# Designing a minibinder for a nucleotidyltransferase domain-containing protein

The target is a nucleotidyltransferase domain-containing protein from the TACK group.

Target sequence: MRESDKMKLKKKIGEVLERRGEIIAAYLYGSTVKGYEGKGSDIDVGLLLREDFEADVLYPARIAGEIREGCNLDQEVDVRILNMMPCRFLHQVIKEGEVILSADDEKRVKFETSVIDKYMDLKPFYDQYDEKRKERLLKCA

Starting binder: QNLTEEQRAKALEVARELYKDSEVDEPTLVYFVAELAPGEYYEVAYDLYPDGTFEFTYALLQN

The predicted pose of the binder on its target:
């Protein structure tokens, strides 16, 4: 995708999403963050929702459909609710993703700060588990 | 974090449901959040193998 087309896409997705009152912030993130779970989707959007909003099981699919239709896309769109995602995943979205909508900057920054703080607390455990995993997989190779 | 046998069984059931249609070419780390006791949410990680089996990696209390 050309850079000018990507910038247009981000802006258009933001315009589709900003009309909703439940969305605090939205992120566009790349394949390096989504891992294998993102295979088959070209566009991955993460949504930070208000704490008092209850999303049903179909909510992510409905939002993905709204983005695809509103942006007139041929590509597959995947939407994920970030509120209860693993800290490790959230840290990657924040570090490597792009903010495409920030309806409440104060809440978004508070969320990002909280994720970073928690990640730093968990990092020694992540590093330890990653080393054990590397050793296990090498011995089995 | 050490999970009880019952918590490990519940976590594995969640993993199997979440990734039942997933196929991988090599051992692939997957992780998710699961409520393994009332009000207690854990980040749980497994390696998913090409033969469809799961190998537990870690669990971390999230709340």
């Amino acid at each position: 995708m050309r850079e000018s087309d990507k910038m247009k896409l981000k802006k258009k997705i933001g315009e589709v999403l900003e009309r909703r009152g439940e969305i605090i912030a939205a992120y566009l993130y790349g394949s390096t963050v989504k891992g294998y779970e993102g295979k088959g989707s070209d566009i991955d959007v993460g949504l930070l929702l208000r704490e008092d909003f209850e999303a049903d099981v179909l909510y992510p699919a409905r939002i993905a459909g709204e983005i695809r239709e509103g942006c007139n896309l041929d590509q597959e769109v995947d939407v994920r609710i970030l509120n209860m995602m693993p800290c490790r995943f959230l840290h990657q979205v924040i570090k490597e993703g792009e903010v495409i909508l920030s309806a409440d900057d104060e809440k978004r920054v508070k969320f990002e700060t909280s994720v970073i703080d928690k990640y730093m607390d968990l990092k020694p455990f992540y590093d330890q588990y990653d080393e054990k995993r590397k050793e296990r997989l090498l011995k089995c190779a | 974090q050490n999970l009880t046998e019952e918590q490990r069984a519940k976590a594995l059931e969640v993993a199997r449901e979440l990734y039942k249609d997933s196929e991988v070419d090599e051992p692939t780390l997957v992780y998710f959040v699961a409520e393994l006791a009332p009000g207690e949410y854990y980040e749980v990680a497994y390696d998913l193998y090409p033969d469809g089996t799961f190998e537990f990696t870690y669990a971390l209390l999230q709340n």

All structures and binding outcomes here are model predictions, and experiments might show something different.

## The chain ends and strand 3

Q: The binder's Q1 grazes target Y129, and its Q62 makes a backbone hydrogen bond to target K118. Is the Q1→S + Q62→A variant predicted to be a poorer binder than the starting design, our first reference?

A: No, an equivalent one. S1 has no steady contact, while A62 keeps the bond, which needs no glutamine side chain. The reference stays.

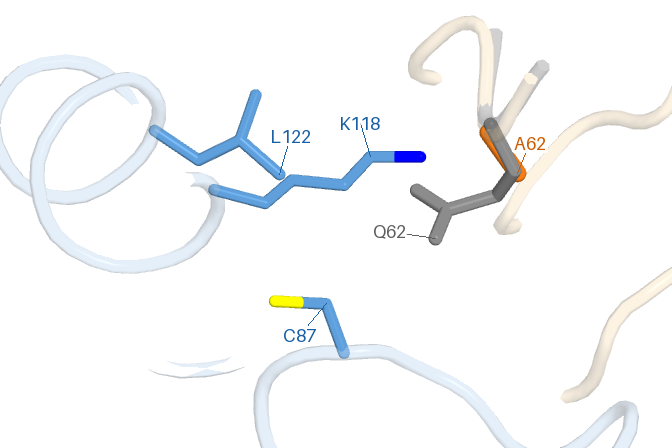
Q62→A near target C87, K118 and L122, with the old side chain gray, the new one orange and target residues blue. The close-ups each come from a single predicted structure, whose polar contacts are dashed; a bond that most other predictions lack is treated as absent in the text.

Q: The binder's N2 has no steady target contact, while Q62 bonds to target K118. Is N2→K + Q62→N a predicted upgrade?

A: No, a sideways move, and it is not kept. Neither new residue engages the target, so the K118 bond seems dispensable here.

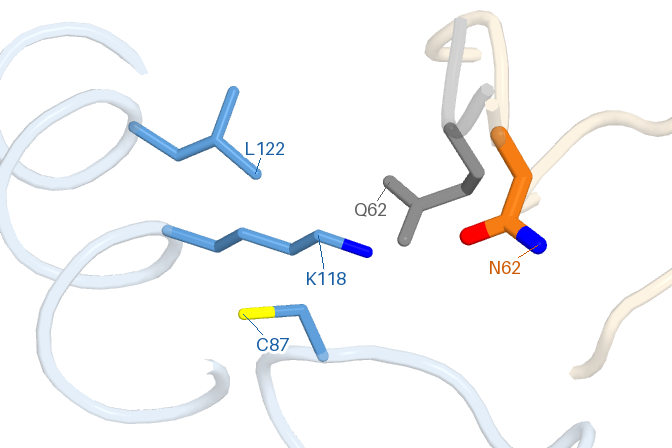
Q62→N near target C87, K118 and L122.

Q: Binder L48, on strand 2, makes no lasting contact; L60, on strand 3, rests against target F125 and Y126. With L48→F + L60→V, does the modelled hold change?

A: Not really, so the reference stands. F48 adds no contact, and the shorter V60 reaches only F125. Binder Y58 now also meets F125 and Q62 bonds to the target's C87 backbone, perhaps compensating.

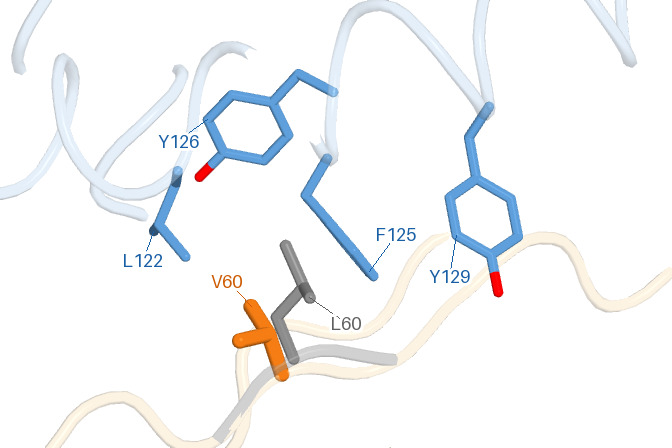
L60→V near target L122, F125, Y126 and Y129.

## The central sheet and the loop beside target Y36

Q: Binder F32, on strand 1, brushes target P86. E43, on strand 2, lies against target P86 and Y126, hydrogen bonding to Y126 and the C87 backbone. Would F32→I + E43→Q improve predicted binding?

A: No, it is a large setback, with no reliable binding pose. Glutamine keeps glutamate's shape but lacks its charge and turns one acceptor into a donor, which may spoil the paired bonds. I32 could also contribute.

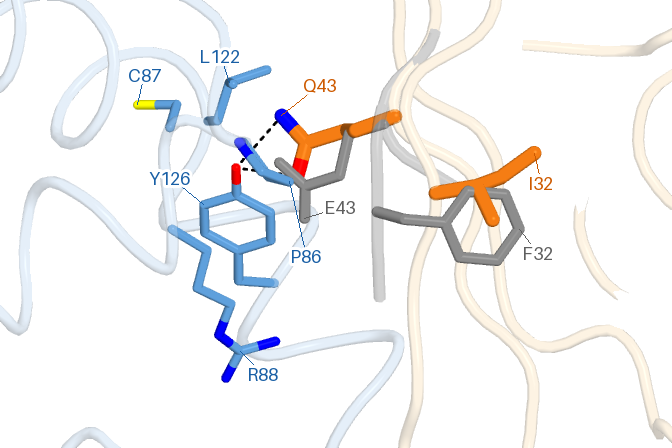
F32→I + E43→Q near target P86, C87, R88 and Y126.

Q: The binder's loop residue E23 has no steady partner, and T28, on strand 1, skims target Y36 and R133. With E23→W + T28→E, should we expect improvement?

A: No, expect no meaningful change; neither is kept. W23 makes a backbone hydrogen bond to target Y36, while E28 leans on Y36 and forms a salt bridge with target K39. Binder P27 loses its backbone bond to target R133, possibly offsetting these gains.

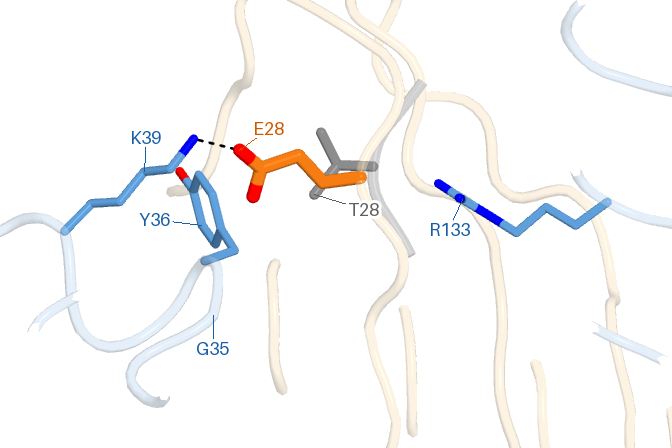
T28→E near target Y36, K39 and R133.

Q: Binder L29, on strand 1, lies along target R133, and E43 bonds to target C87 and Y126. Does L29→M + E43→G show enhanced predicted affinity?

A: No, greatly diminished, and the binder cannot be placed with confidence. Glycine removes the whole bonding side chain and can loosen a strand, making it a likelier cause than the conservative M29.

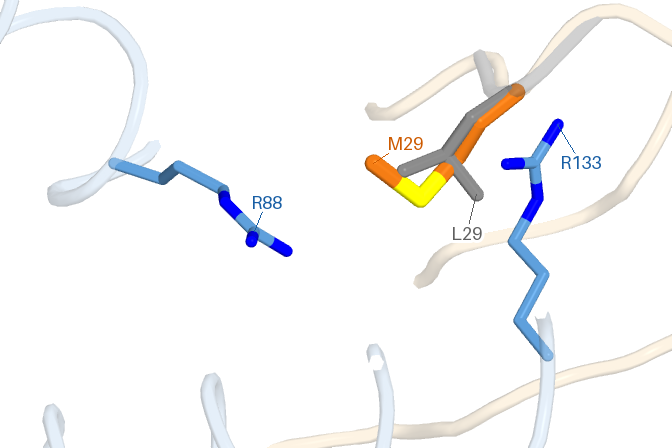
L29→M, laid onto the reference pose, near target R88 and R133.

Q: The binder's loop residue S22 touches target Y36, and L60 covers target F125 and Y126. Is S22→E + L60→P predicted to be a poorer binder?

A: Yes, poorer, and its pose is uncertain. Proline lacks the backbone NH used in strand pairing and may distort strand 3, though the effect of E22 cannot be separated out.

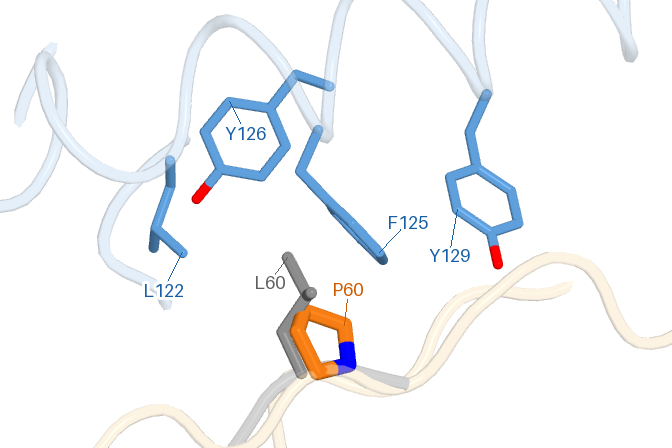
L60→P near target L122, F125, Y126 and Y129.

## Strands 1 and 3 and the target helix carrying Y129

Q: Binder V33, on strand 1, sits against target M84, M85 and P86; T57, on strand 3, only grazes target Y129 and R136. Is V33→K + T57→G a predicted upgrade?

A: Yes, a large one, and it becomes the reference. K33 keeps the methionines but loses P86, and G57 just brushes Y129. Binder Y58 gains target F125, while E55 stops packing against target R136. The contacts hardly explain the gain; removing threonine's bulk may let strand 3 settle better against the helix.

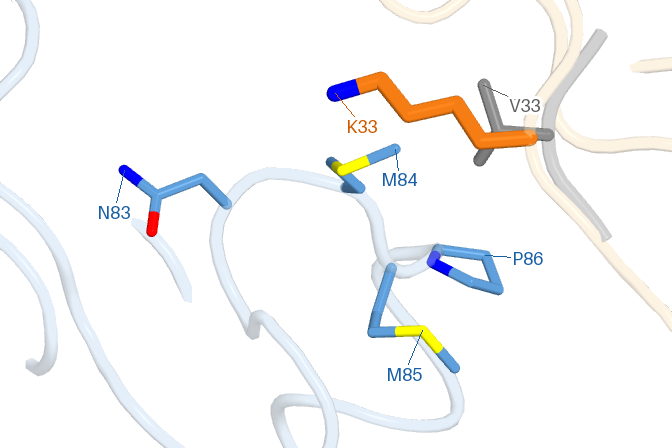
V33→K near target M84, M85 and P86.

Q: In this reference, binder E23 makes a backbone bond to target Y36, and Y58, on strand 3, spans target F125, Y126 and Y129. With E23→S + Y58→N, does the modelled hold change?

A: Yes, it loses much of its hold. S23 has no steady contact, and N58 keeps only Y129. A small amide probably cannot replace a ring across three aromatic residues, even though binder Y41 and A45 gain contacts.

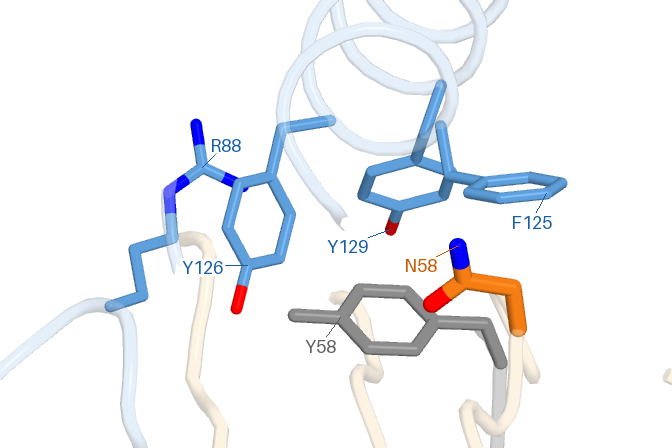
Y58→N near target F125, Y126 and Y129.

Q: Binder L29 now contacts target Y129 and R133, and L60 contacts target L122, F125 and Y126. Would L29→K + L60→Y improve predicted binding?

A: No, it is a major setback. K29 forms a salt bridge with target D130 but brings its positive charge close to target R88. Y60 retains leucine's partners, while binder Y58 loses F125. Repulsion, crowding by the larger ring, or both may be responsible.

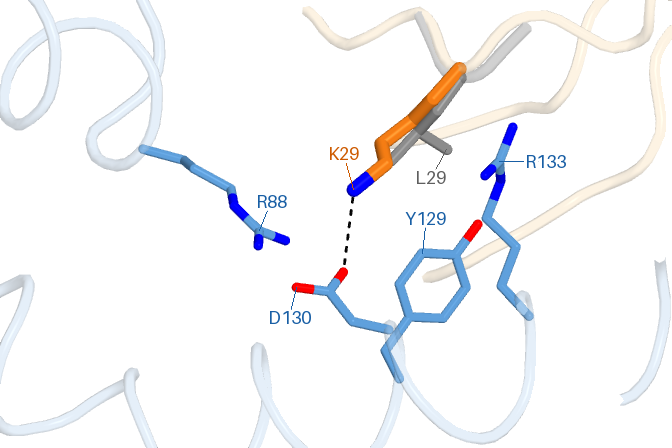
L29→K near target R88, Y129, D130 and R133.

Q: Binder Y49, on strand 2, hydrogen bonds to target R136, while Q62 now just skims target C87, K118 and L122. With Y49→G + Q62→R, should we expect improvement?

A: No, expect a decline. G49 loses the bond, R62 settles against L122, and binder K33 lets go of target M85. Replacing a bonding tyrosine with flexible glycine plausibly costs more than arginine adds.

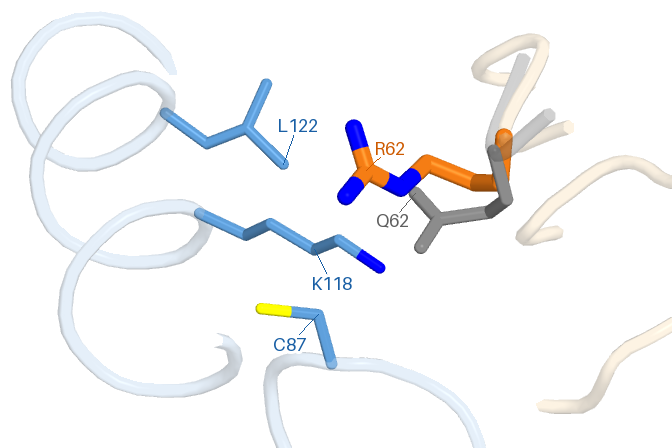
Q62→R near target C87, K118 and L122.

Q: Binder G57 lightly touches target Y129, and L60 covers target L122, F125 and Y126. Does G57→M + L60→T show enhanced predicted affinity?

A: No, sharply diminished. M57 reaches target R133, and T60 keeps only F125. The similarly sized V60 was tolerated earlier, so threonine's polarity or the new bulk at 57 seems a better explanation than a shorter side chain at 60.

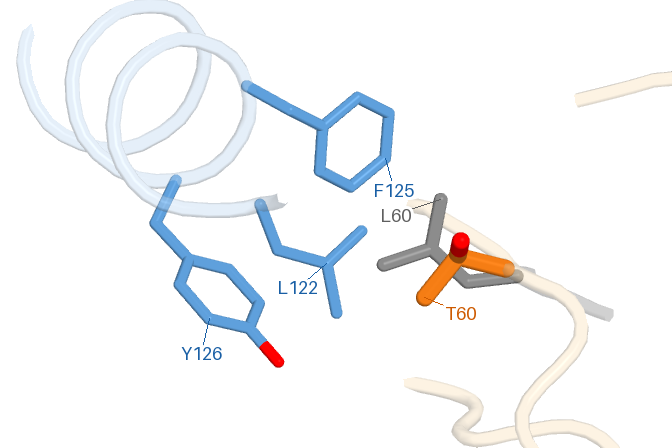
L60→T near target L122, F125 and Y126.

## Around target P86

Q: Binder Y19, on the helix, touches and hydrogen bonds to target E37; E43 bonds to target C87 and Y126. Is Y19→E + E43→A predicted to be a poorer binder?

A: Yes, far poorer, with no dependable pose. Alanine cannot make glutamate's side-chain bonds, and E19 would put a negative charge beside E37. Either could hurt.

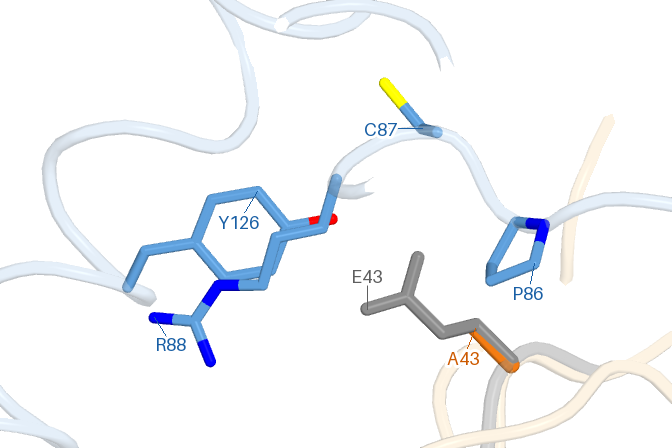
E43→A, laid onto the reference pose, near target P86, C87, R88 and Y126.

Q: Binder K33 lies on target M84 and M85, and Q62 makes only glancing contacts around target K118. Is K33→V + Q62→A a predicted upgrade?

A: Yes, and it becomes the reference. V33 regains target P86, A62 makes the backbone bond to K118, and binder Y41 meets M84. Compact valine probably suits this nonpolar patch better than lysine. Since reversing V33→K keeps the earlier gain, T57→G is its likely source.

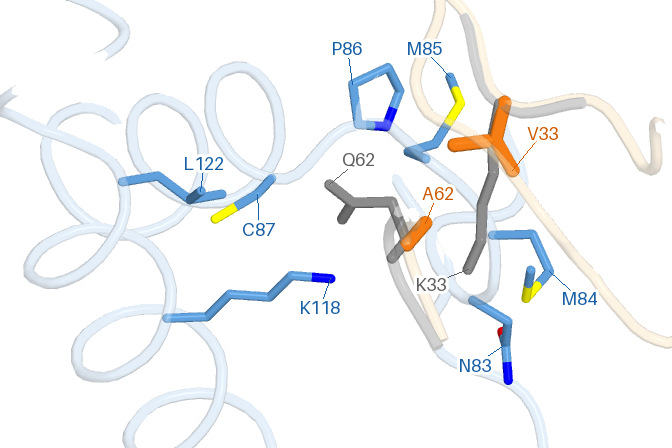
K33→V + Q62→A near target M84, M85, P86 and K118.

Q: Binder E43 bonds to target C87 and Y126, and Y58 spans target F125, Y126 and Y129. With E43→F + Y58→L, does the modelled hold change?

A: Yes, it weakens drastically, and no trustworthy pose emerges. Phenylalanine cannot supply the side-chain bonds, and leucine likely covers less of the aromatic patch.

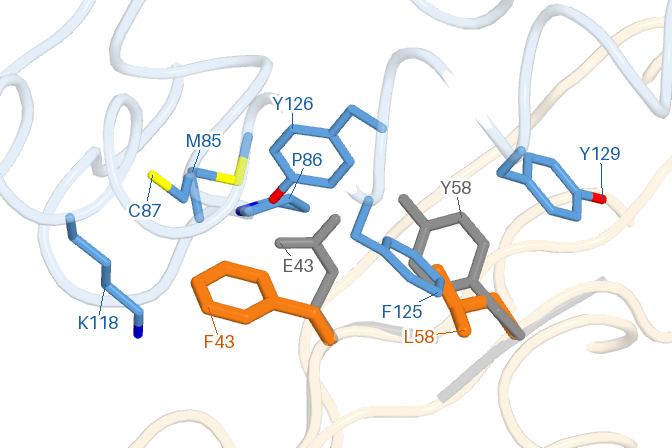
E43→F + Y58→L, laid onto the reference pose, near target P86, C87, F125, Y126 and Y129.

Q: Binder V30, on strand 1, has no steady target contact, unlike the doubly bonded E43. Would V30→I + E43→F improve predicted binding?

A: No, it is a severe setback, again without a reliable pose. Y58 is intact this time and the accompanying substitution is mild, which points more firmly to the loss of glutamate.

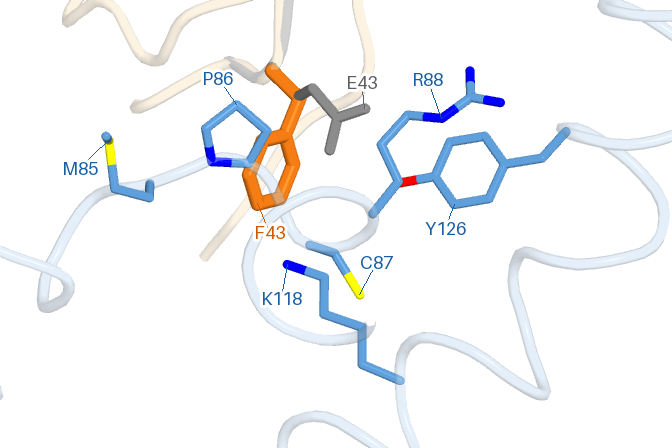
E43→F, laid onto the reference pose, near target P86, C87, R88 and Y126.

Q: Binder Y31, on strand 1, nestles against target P86, R88 and F89, while G57 grazes target Y129. With Y31→F + G57→A, should we expect improvement?

A: No, expect a steep decline. F31 loses F89, although A57 gains packing and a backbone bond with Y129. The missing hydroxyl may matter, or even a methyl at 57 may shift the strand unfavorably.

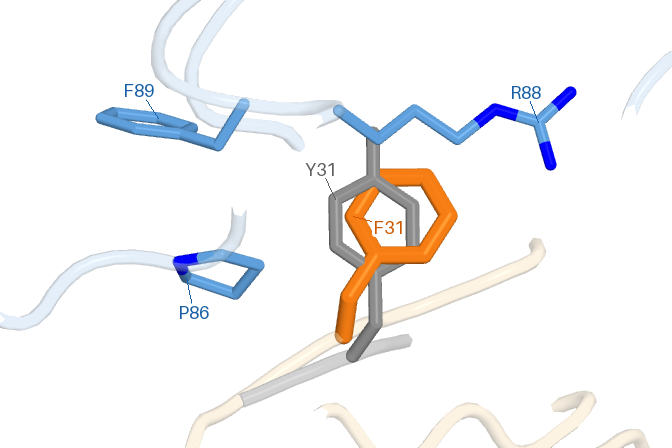
Y31→F near target P86, R88 and F89.

## The approach to target R133

Q: The binder's loop residue P27 touches target L137 and makes a backbone bond to target R133; F32 brushes target P86. Does P27→N + F32→L show enhanced predicted affinity?

A: No, much diminished. N27 only skims its partners, L32 still brushes P86, and binder Y31 loses target F89. Proline's rigidity may position the loop, while F32 may support the binder's own fold.

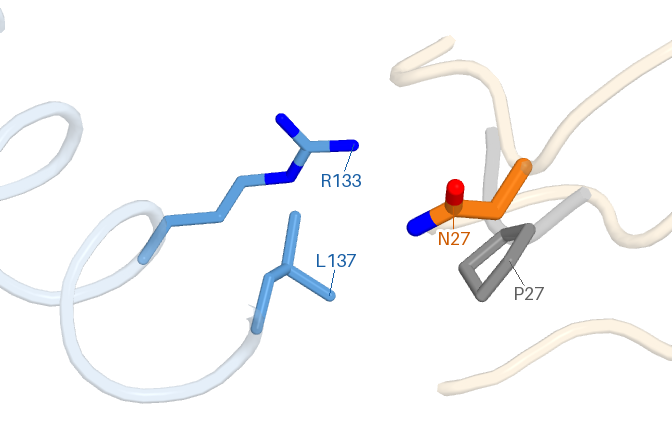
P27→N near target R133 and L137.

Q: Binder S22 rests on target Y36, and L29 on target Y129 and R133. Is S22→I + L29→T predicted to be a poorer binder?

A: Yes, far poorer. I22 has no steady contact, and T29 trades its packing for a hydrogen bond to R133. Despite new contacts elsewhere, binder E23, Y31 and L60 lose target Y36, F89 and Y126 respectively, suggesting a wider shift in fit.

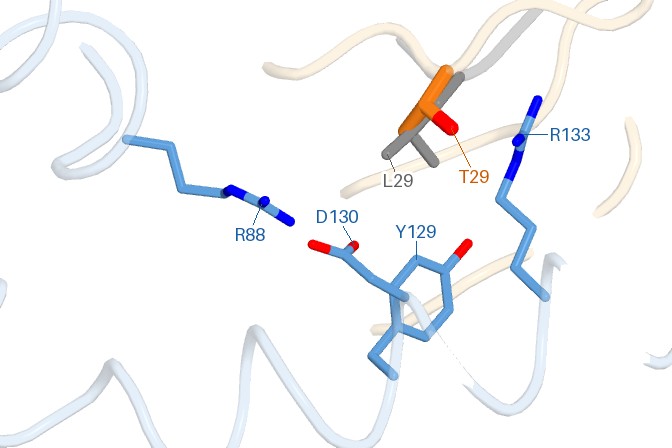
L29→T near target R88, Y129, D130 and R133.

## What this target wants

The best design is the start with T57→G + Q62→A. It has a confidently modelled interface and is predicted to bind far better.

Final binder: QNLTEEQRAKALEVARELYKDSEVDEPTLVYFVAELAPGEYYEVAYDLYPDGTFEFGYALLAN

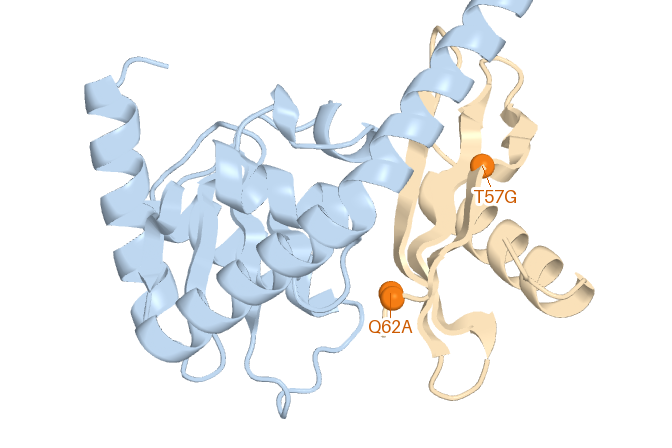
The final complex, with the target pale blue, the binder pale orange and side chains that differ from the start as orange spheres.

Because substitutions came in pairs, single-position preferences are inferences. Most consistently, the predictions favor glutamate at binder position 43, bonding to target Y126 and the C87 backbone. Every variant replacing it loses a reliable pose. They also favor glycine at 57, where variants carrying threonine, alanine or methionine all fare much worse.

Around these, the predictions favor nonpolar and aromatic coverage. Binder Y58 and a medium-sized nonpolar residue at 60 cover the target's F125 and Y126 patch. Binder Y31 meets target P86, R88 and F89, V33 fits target M84 through P86, and L29 and P27 flank target R133. At the edge, binder Y19 and S22 meet target E37 and Y36. Binder D47 and E55 form salt bridges with target R136, though neither is tested. The chain ends look more forgiving.

The predictions argue against removing the carboxylate at 43, adding bulk at 57, putting proline in strand 3 or placing a positive charge near target R88. They also disfavor small polar residues at 29, 58 and 60, where broad packing appears to be worth more.